# Design review: a minibinder against an OB domain-containing protein

The target is an OB domain-containing protein, possibly a single domain of it.

Target sequence: MEVKRLIAKKASVGEIDNGTFVKKEGFVSSYVLTNLGRRLSRVRVLGLIVDKFISPDERYATITLDDSTDTIRCKAFVNTKIFDGFGAGDLVDIFGKIREYNGEVYIIPEIVKKAEPNLETLRILELERIFREQRKKIKKIQELQKQTSDLNELKTIVKQFMILEDAEGILEAQKVLENLAEEKVTSSSETKSKILNLIGNLDKGKGADYQEILTKSGLPENDVDFAIQDLLESGVCFEPTPGKIKKL

Starting binder sequence: MRRRWSRATIKRRMKEVYEFAREEGFSIRESRALRVGVYKLSKGRPGAAREFAEALKNVNASREVREKVLRLLREFGFEEEAEEVRRALEE

The two are predicted to dock like this:
């Protein structure tokens, strides 16, 4: 039938930004592995442009796209004219490739289309169906995992219920989430304690400077960021002014 | 050097105001307008407070809802902006 290559998958910004970027080499495309086990290399995202930047020499342009679940940048490095006629306030449907640089996941746009407002409701319903179907696959794999611990047997059985590629993504996501949870439990509590003490020691009345926390911790930036995020979410700390972290 | 709100803080605020608006029964578009307003406030954009007040007027937010939103803005650290929004709502 039709030859299918990498298809632009409808996706939410939130699932992209909360996923794990998996870098691949050679002819295999890199992708974001979402928490639900979707592998996203080329995506289709509907959202509102909330910001647009064009460099003075016009060789670099970005838009910031918000789909109500999160924000993501779309970056144009050579073909900045792809954003011509679009600006803040426009609802757009964007097809593009996912890339990552220096910890930021972003979209290289291939097609930008103005979208009518009623498409927004349709896209939300489409994504809800996609996620519901994905959760059914996850549940089925979990049921089958109770019946066998042998991965090869599991992969043989699962083909009766879904495409093997879908199952492999879900299994990959289980392993990634397991590894993150173990790292959080074992190193996170030590890291959180160290960071919390450091915040207390560096706070001169208006909060501890984030850059100073990084420098004095001696820890990898990702570990520090994760610890601070957890401390903020749990209410142990807060950010009273930009770049300052303070104990409650 | 100038300090900026962390991206994590901005995203959390945007999520929080969006969820509040949805719980109050605002449409998706109305709720997004409020979350975009919080984004602009967090970036220190000129006129963000007045635009936020207009968004609250356009959704016909009740007095009770407006007071809750103002309290939320103050919790985010937008004390001066929240007062500016309050004054704009009275016009």
């Amino acid at each position: 039938m039709e030859v299918k290559r990498l298809i632009a998958k409808k996706a939410s910004v939130g699932e992209i930004d909360n996923g794990t970027f998996v870098k691949k080499e050679g002819f295999v495309s890199s992708y974001v592995l979402t928490n639900l086990g979707r592998r996203l290399s080329r995506v289709r995202v509907l959202g509102l442009i909330v910001d647009k930047f064009i460099s003075p020499d016009e060789r670099y342009a970005t838009i910031t796209l918000d789909d109500s679940t999160d924000t993501i940048r779309c970056k144009a490095f050579v073909n900045t004219k792809i954003f011509d006629g679009f600006g803040a306030g426009d609802l757009v449907d964007i097809f593009g490739k996912i890339r990552e640089y220096n910890g930021e996941v972003y979209i290289i746009p291939e097609i930008v289309k103005k979208a009518e407002p009623n498409l927004e409701t349709l896209r939300i319903l489409e994504l809800e169906r996609i996620f519901r179907e994905q959760r059914k696959k996850i549940k089925k794999i979990q049921e089958l995992q109770k019946q066998t611990s042998d991965l090869n047997e599991l992969k043989t059985i699962v083909k009766q219920f879904m495409i093997l590629e879908d199952a492999e993504g879900i299994l990959e996501a289980q392993k990634v989430l397991e590894n993150l949870a173990e790292e959080k439990v074992t190193s996170s509590s030590e890291t959180k304690s160290k960071i919390l003490n450091l915040i207390g020691n560096l706070d001169k009345g208006k909060g501890a400077d984030y850059q100073e926390i990084l420098t004095k911790s001696g820890l990898p930036e990702n570990d520090v960021d994760f610890a601070i995020q957890d401390l903020l979410e749990s209410g142990v700390c807060f950010e009273p002014t930009p770049g300052k972290i303070k104990k409650l | 050097m100038r300090r900026r709100w962390s991206r994590a803080t901005i995203k959390r605020r945007m999520k929080e105001v969006y969820e509040f608006a949805r719980e109050e029964g605002f449409s998706i578009r109305e709720s997004r307008a409020l979350r975009v307003g919080v984004y602009k406030l967090s970036k220190g954009r000129p006129g963000a407070a007045r635009e936020f007040a207009e968004a609250l007027k356009n959704v016909n937010a009740s007095r009770e809802v407006r007071e809750k939103v103002l309290r939320l803005l103050r919790e985010f650290g937008f004390e001066e902006e929240a007062e500016e929004v309050r004054r704009a709502l009275e016009e």

All structures and outcomes here come from computed predictions of the interface, not from measurements.

## Candidate 1: R35E

R35E, in the binder's second helix, is predicted to weaken binding. In the starting design, Arg35 lies against target Asp66 and Ser68 and forms a salt bridge with the aspartate. With glutamate there, the binder cannot be placed reliably on the target. The likely cause is that reversing the charge turns attraction to Asp66 into repulsion. The starting design remains the running best.

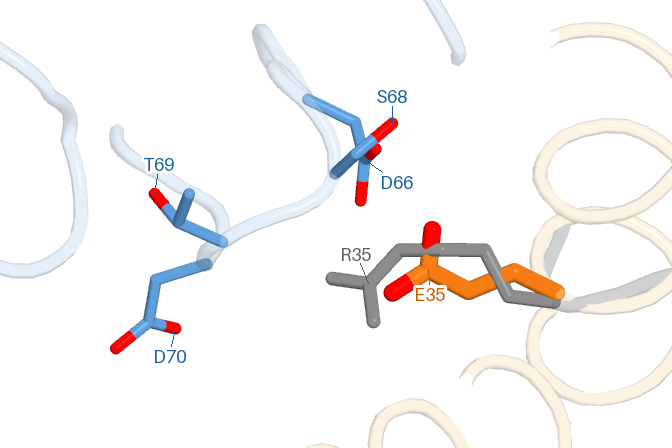
R35E overlaid on the earlier pose, with the old side chain gray, the new one orange and target Asp66, Ser68, Thr69 and Asp70 blue. Dashes in these pictures mark polar contacts in a single prediction; the description keeps to bonds found in a majority of the models.

## Candidate 2: K11Y, R35S and Y39H

Predicted binding is weaker with K11Y in helix 1 and R35S and Y39H in helix 2. Beforehand, binder Lys11 pairs with target Asp17 and Asp70, and binder Arg35 with target Asp66. Binder Tyr39 rests on target Val50 and hydrogen-bonds to Asp51. The candidate has no dependable pose and is dropped. Removing positive charges that face aspartates is a plausible cost, though the edits cannot be judged separately.

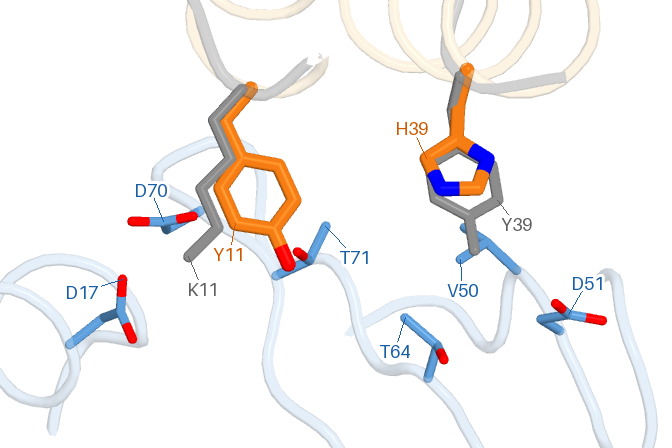
K11Y and Y39H overlaid on the earlier pose, near target Asp17, Val50, Asp51 and Asp70.

## Candidate 3: R4H, R7M and Y39M

Together, R4H, R7M and Y39M are expected to hurt binding. Binder Arg4, in the N-terminal loop, and Arg7, in helix 1, only graze the target. Methionine at binder position 39 lacks the ring and hydroxyl that tyrosine offers target Val50 and Asp51. Either that loss or the reduced positive charge could matter, but the new pose is too uncertain to tell. None of the edits is kept.

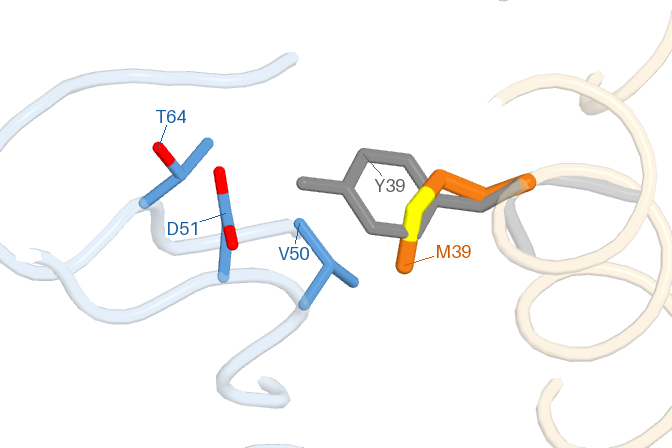
Y39M beside target Val50, Asp51 and Thr64.

## Candidate 4: W5R

W5R, in the N-terminal loop, is predicted to strengthen binding. Binder Trp5 lies along the target stretch from Glu239 to Pro242, whereas arginine finds no lasting partner. Binder Ser6 also loses its hydrogen bonds to target Glu239, and binder Arg3 its contact with target Pro242. These losses do not explain the gain, although extra positive charge may suit this acidic surface. W5R enters the running best.

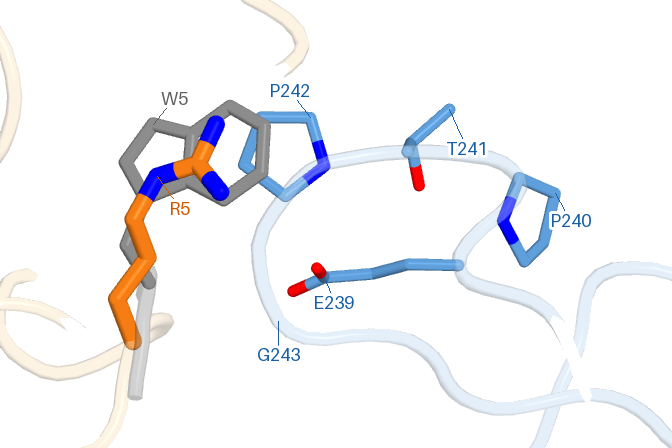
W5R beside the target stretch from Glu239 to Gly243.

## Candidate 5: R32Q

With R32Q in helix 2, the binder is predicted to bind much more tightly. Arg32 touches target Leu48, hydrogen-bonds to Ser68 and forms a salt bridge with Glu120. Glutamine keeps the Leu48 contact, settles against target Pro117, and hydrogen-bonds to that proline's backbone and to Glu120.

The pose also shifts. Binder Arg7 gains salt bridges to target Asp17 and Asp70, while binder Lys11 loses its bridge to Asp17, and binder Met14 moves from target Thr71 to Asp66. A shorter, neutral side chain may let the helices seat better. R32Q is carried forward.

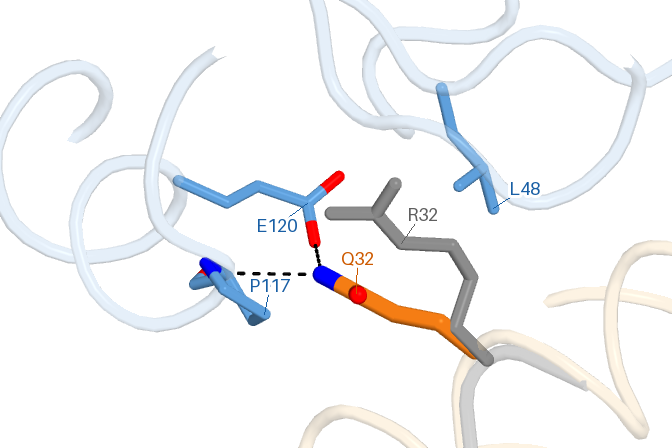
R32Q with target Leu48, Pro117 and Glu120, the old binder overlaid on the new pose.

## Candidate 6: V36I

V36I, one turn further along helix 2, is computed to be strongly unfavorable. Binder Val36 sits against Leu48 and Val50, a hydrophobic patch on a target strand. Isoleucine adds only a methylene group, yet no reliable pose emerges. This suggests a close fit with little room for a larger branched side chain. Val36 stays.

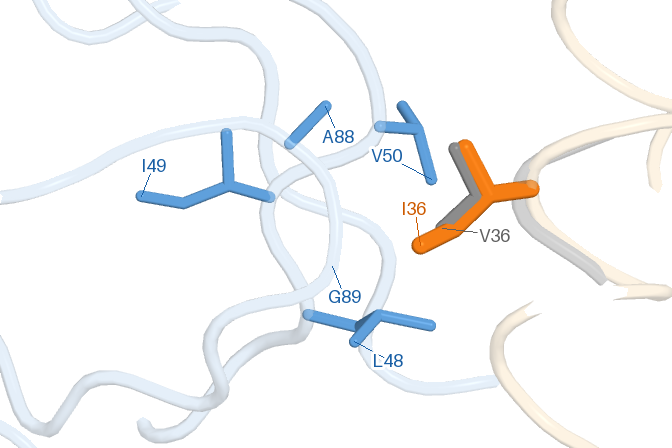
V36I overlaid on the earlier pose, near target Leu48, Ile49, Val50, Ala88 and Gly89.

## Candidate 7: R5W and R29Q

Predicted binding is stronger when R5W restores the loop tryptophan and R29Q removes a charge from helix 2. Binder Trp5 meets target Pro242, and binder Gln29 touches target Pro117 just as the arginine does. Binder Met1 and Arg4 now reach target Gln211, and Arg4 pairs with target Glu221. Binder Arg7 and Met14 let go of target Asp70 and Asp66, respectively.

Better anchoring of the loop may contribute. However, removing Trp5 is favorable in candidate 4, so tryptophan cannot simply be given the credit. Both edits join the running best.

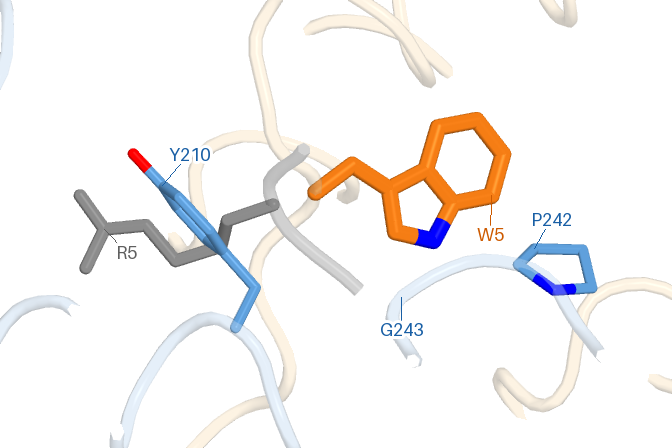
R5W with target Tyr210, Pro242 and Gly243, the old binder overlaid on the new pose.

## Candidate 8: K11L, R35Q and F76R

The combination of K11L, R35Q and F76R is predicted to weaken binding greatly. In the running best, binder Lys11 bridges target Asp17 and Asp70. Binder Arg35 bridges target Asp66 and Glu120, hydrogen-bonds to the Asp66 backbone and leans on Leu48. Binder Phe76, in helix 4, only brushes target Pro242. The candidate cannot be positioned with confidence and is set aside. As in candidate 2, neutralizing positions 11 and 35 is a likely but untested explanation.

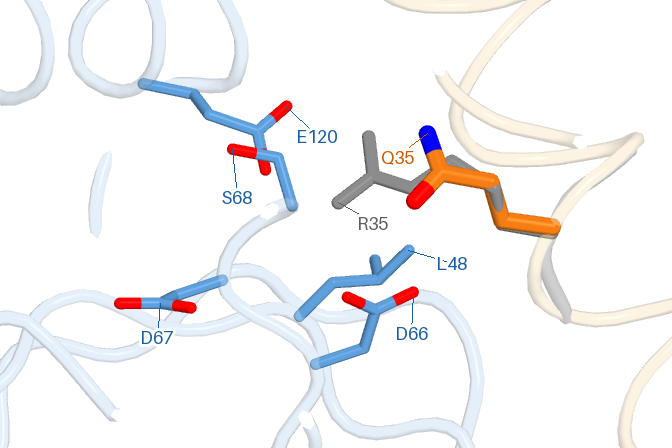
R35Q overlaid on the earlier pose, near target Leu48, Asp66, Ser68 and Glu120.

## Candidate 9: R7T, R35K and Y39F

A binder carrying R7T, R35K and Y39F is predicted to bind more weakly. Thr7 hydrogen-bonds to target Asp225 but lacks arginine's salt bridge to Asp17. Binder Lys35 still pairs with target Asp66 and adds a hydrogen bond to Ser68, while losing Glu120 and the Asp66 backbone. Binder Phe39 keeps tyrosine's contacts with target Val50, Asp51 and Thr64.

Lysine's amine may be unable to serve all the partners of arginine's broad guanidinium group, but other changes, including the binder loop's lost contact with target Gln211, could also contribute. The running best is unchanged.

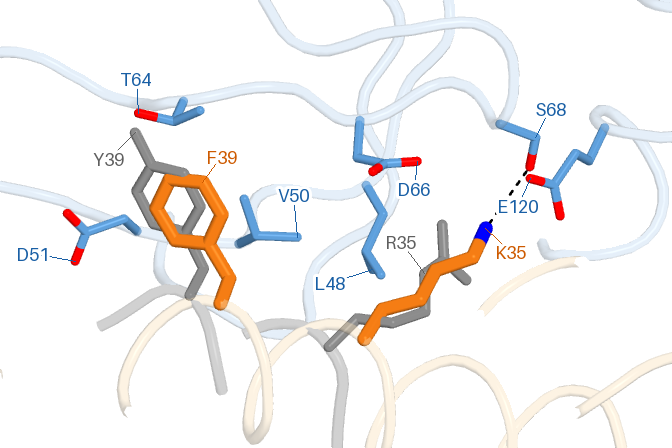
R35K and Y39F with target Leu48, Val50, Asp51, Asp66 and Glu120.

## Candidate 10: Y18R

Y18R, in helix 1, leaves predicted binding about the same. Arginine preserves tyrosine's contact with target Ser68 and adds a salt bridge to Asp66, while binder Met1 loses target Gln211. Asp66 already has binder Arg35 as a partner, which may be why another adds little. Tyr18 is retained.

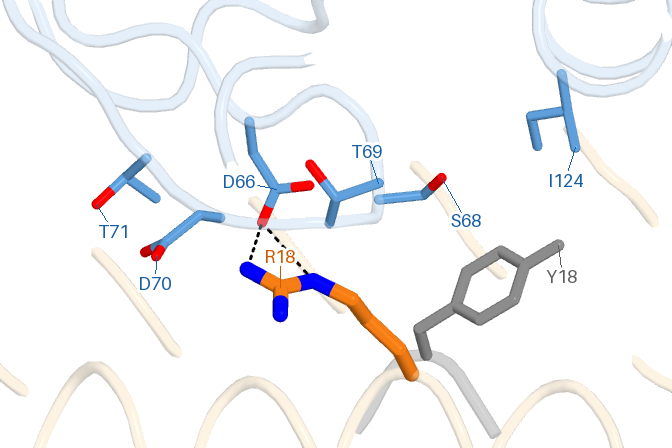
Y18R near target Asp66, Ser68, Asp70 and Ile124.

## Candidate 11: R7F, Q29R and R45Y

Predicted binding is much weaker with R7F, Q29R and R45Y. Binder Phe7 gives up target Asp17 and Asp225 to lie against Thr64, Thr71 and Arg73. Binder Arg29 trades target Pro117 for a salt bridge with Glu120. In the binder loop after helix 2, Tyr45 replaces a salt bridge to target Asp51 with a hydrogen bond and close contact.

The pose moves, and binder Arg4 loses target Gln211 and Glu221. That lost anchor may outweigh the new contacts, though which edit causes it is unclear. The candidate is discarded.

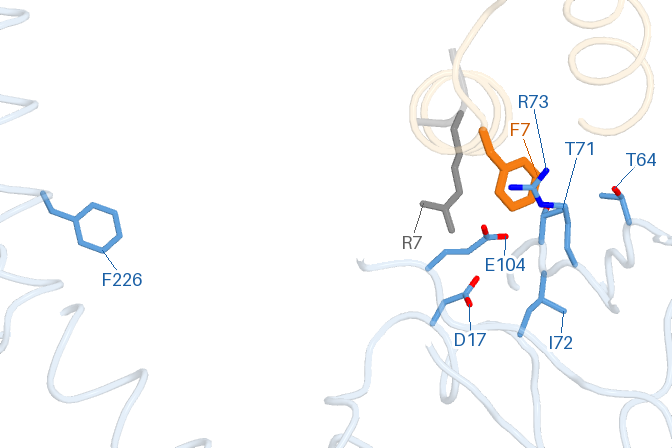
R7F near target Asp17, Thr64, Thr71 and Arg73.

## Candidate 12: R13Q

R13Q, in helix 1, is computed to be roughly neutral. Binder Arg13 forms a salt bridge with target Glu239, whereas glutamine merely skims Pro242. Binder Arg4 also loses its hydrogen bond to target Gln211. The salt bridge appears dispensable, perhaps because water satisfies these charges nearly as well. The edit is not adopted.

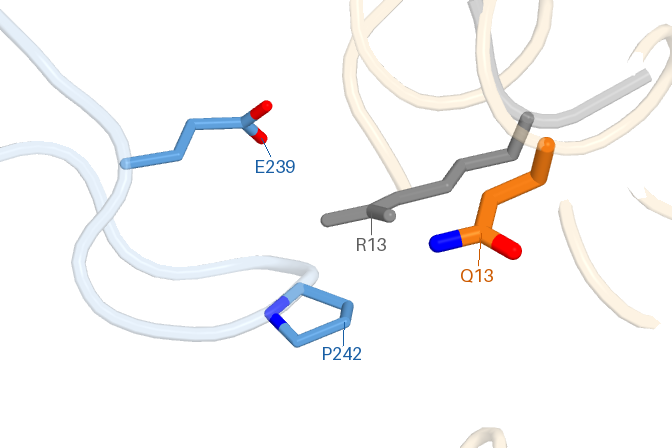
R13Q with target Glu239 and Pro242.

## Candidate 13: R7K and R13W

Predicted binding is essentially unchanged by R7K and R13W. Binder Lys7 stays against target Asp225 but does not pair with Asp17. Binder Trp13 hydrogen-bonds to target Glu239 and rests on Pro242. Either the arginine salt bridges contribute little here, or the tryptophan's contacts offset their loss. The running best keeps both arginines.

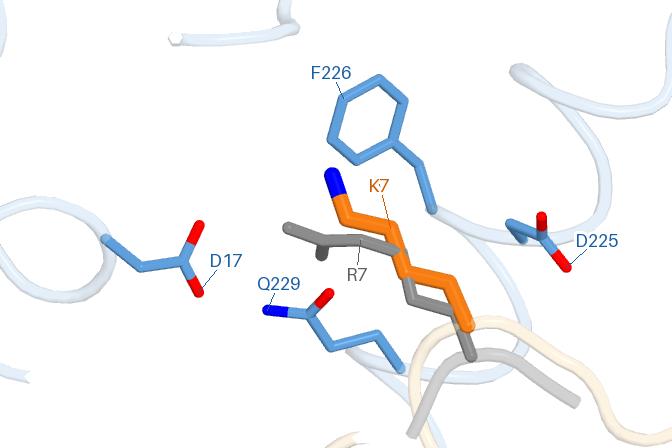
R7K near target Asp17, Asp225, Phe226 and Gln229.

## Candidate 14: K15R

K15R, in helix 1, is expected neither to help nor to hurt. Both side chains touch target Thr69, and arginine adds a salt bridge to Asp70, while binder Met1 parts from target Gln211. As with Y18R, the new bridge goes to an aspartate that already has a partner, here binder Lys11, which may limit its value. Lys15 stays.

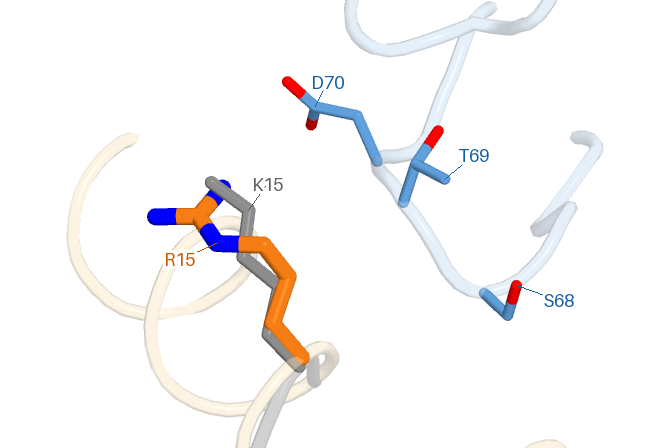
K15R beside target Ser68, Thr69 and Asp70.

## Candidate 15: R2Y

R2Y makes no clear difference to predicted binding. Arg2, near the binder's N-terminus, has only glancing contact with target Gln211, and tyrosine makes no persistent contact. The position seems too peripheral for this exchange to matter, and the edit is left out.

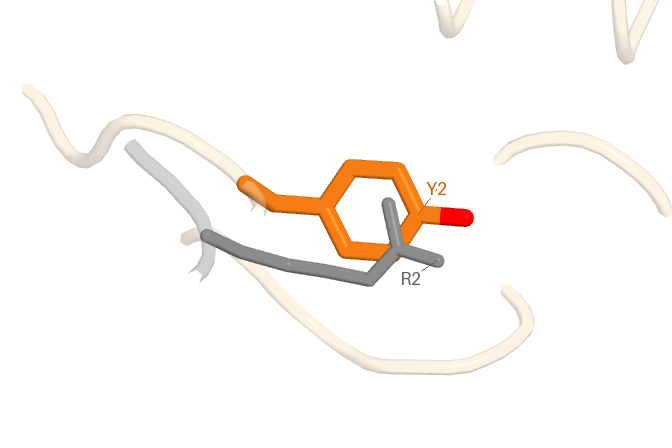
R2Y, with no target residue close enough to be drawn.

## Candidate 16: Q32N

Shortening the helix 2 amide with Q32N leaves predicted binding about level. Asparagine still touches target Leu48 but loses glutamine's interactions with Pro117 and Glu120, and binder Lys11 loses target Asp17. Since the glutamine's hydrogen bonds can go at no clear cost, the large gain from R32Q probably owes more to removing arginine's bulk or charge. Gln32 remains in the running best.

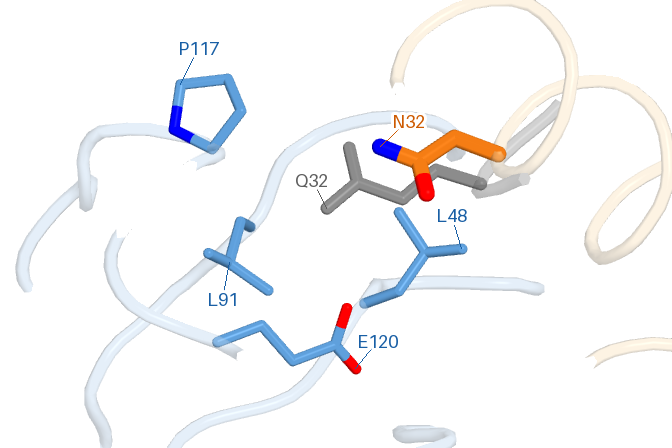
Q32N with target Leu48, Leu91, Pro117 and Glu120.

## Candidate 17: R7W, A8M and R45Y

Together, R7W, A8M and R45Y are predicted to strengthen binding. In helix 1, Trp7 gives up the salt bridge to target Asp17 and spreads across Thr64, Thr71 and Arg73 while staying against Asp225. Binder Met8 keeps alanine's contact with target Gln229 and extends to Leu232. Binder Tyr45 hydrogen-bonds to target Asp51 in place of a salt bridge. Elsewhere, binder Lys15 pairs with target Asp70, and binder Lys43 comes close to the like-charged target Arg73.

Burying more nonpolar surface is a reasonable explanation, though no edit is isolated. R45Y also appears in candidate 11, so it does not decide the outcome alone. All three edits are carried forward.

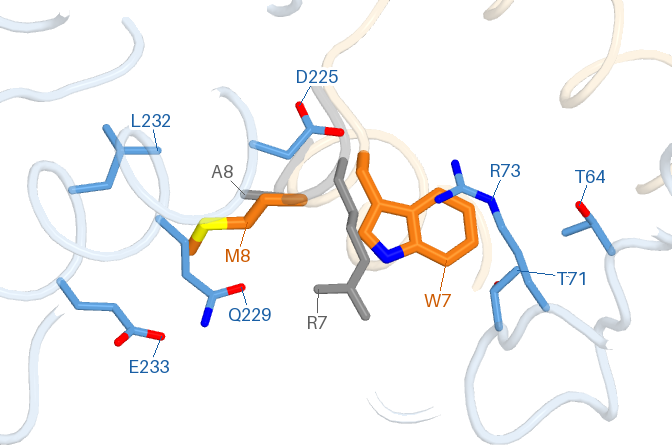
R7W and A8M with target Thr64, Thr71, Arg73, Asp225, Gln229 and Leu232.

## Candidate 18: R13N and M14R

R13N and M14R, neighbors in helix 1, are computed to be highly unfavorable. Binder Arg13 now only grazes target Pro242, and asparagine finds no stable partner. Binder Met14 lightly touches target Val50, Asp66 and Thr71, whereas arginine presses against Asp66, Asp70 and Thr71 and forms a salt bridge with Asp66.

The pose shifts. Binder Trp7 and Met8 gain contacts, but binder Arg4 loses target Tyr210, Gln211 and Glu221. Given the earlier tolerance at position 13, crowding by Arg14 is the likelier cause, although it is not tested alone. Neither edit is kept.

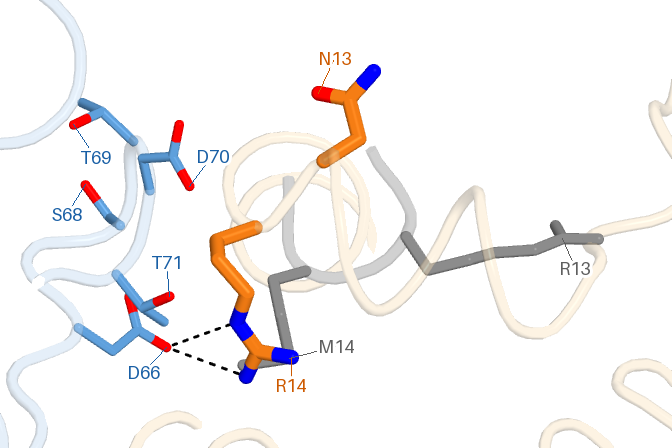
M14R and R13N near target Asp66, Ser68, Asp70 and Thr71, the old binder overlaid on the new pose.

## The resulting design: R7W, A8M, R29Q, R32Q and R45Y

Candidate 17 is the best overall. Its interface is modelled with confidence, and it is predicted to bind much more tightly than the starting design. Position 5 ends as the original tryptophan.

Final binder sequence: MRRRWSWMTIKRRMKEVYEFAREEGFSIQESQALRVGVYKLSKGYPGAAREFAEALKNVNASREVREKVLRLLREFGFEEEAEEVRRALEE

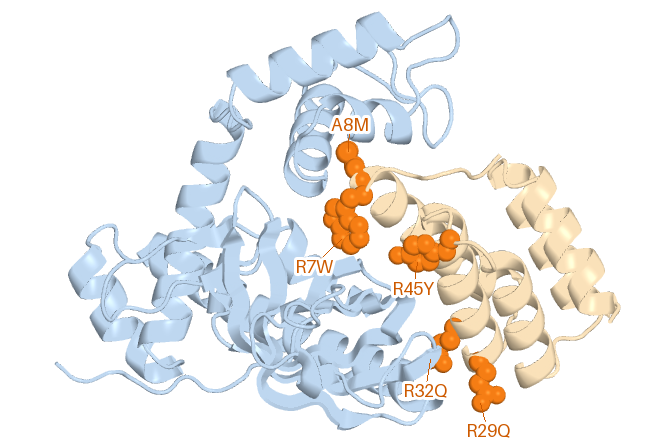
The whole final complex, with the target pale blue, the binder pale orange and side chains that differ from the start as orange spheres.

## What this target wants from a binder

The predictions favor a close fit between binder helix 2 and target Leu48 and Val50, with positive charges facing the nearby acids. Single edits give the clearest evidence: arginine at binder position 35 for target Asp66, compact valine at 36, and a neutral amide rather than arginine at 32.

Evidence from combined edits is less certain. It supports lysine at binder position 11 for target Asp17 and Asp70, and an aromatic ring at 39 over target Val50. The favored combinations also place binder Trp7 against target Thr71 and Asp225, binder Met8 against target Leu232, and binder Gln29 against target Pro117. The link from binder Arg4 to target Glu221 looks worth preserving, since both shifted poses that break it have much weaker predicted binding.

The predictions disfavor an acid at binder position 35, extra bulk at 36 and probably arginine at 14. Additional salt bridges to target aspartates that already have partners bring no clear predicted gain by themselves, so a new contact is best judged by what happens to the rest of the interface.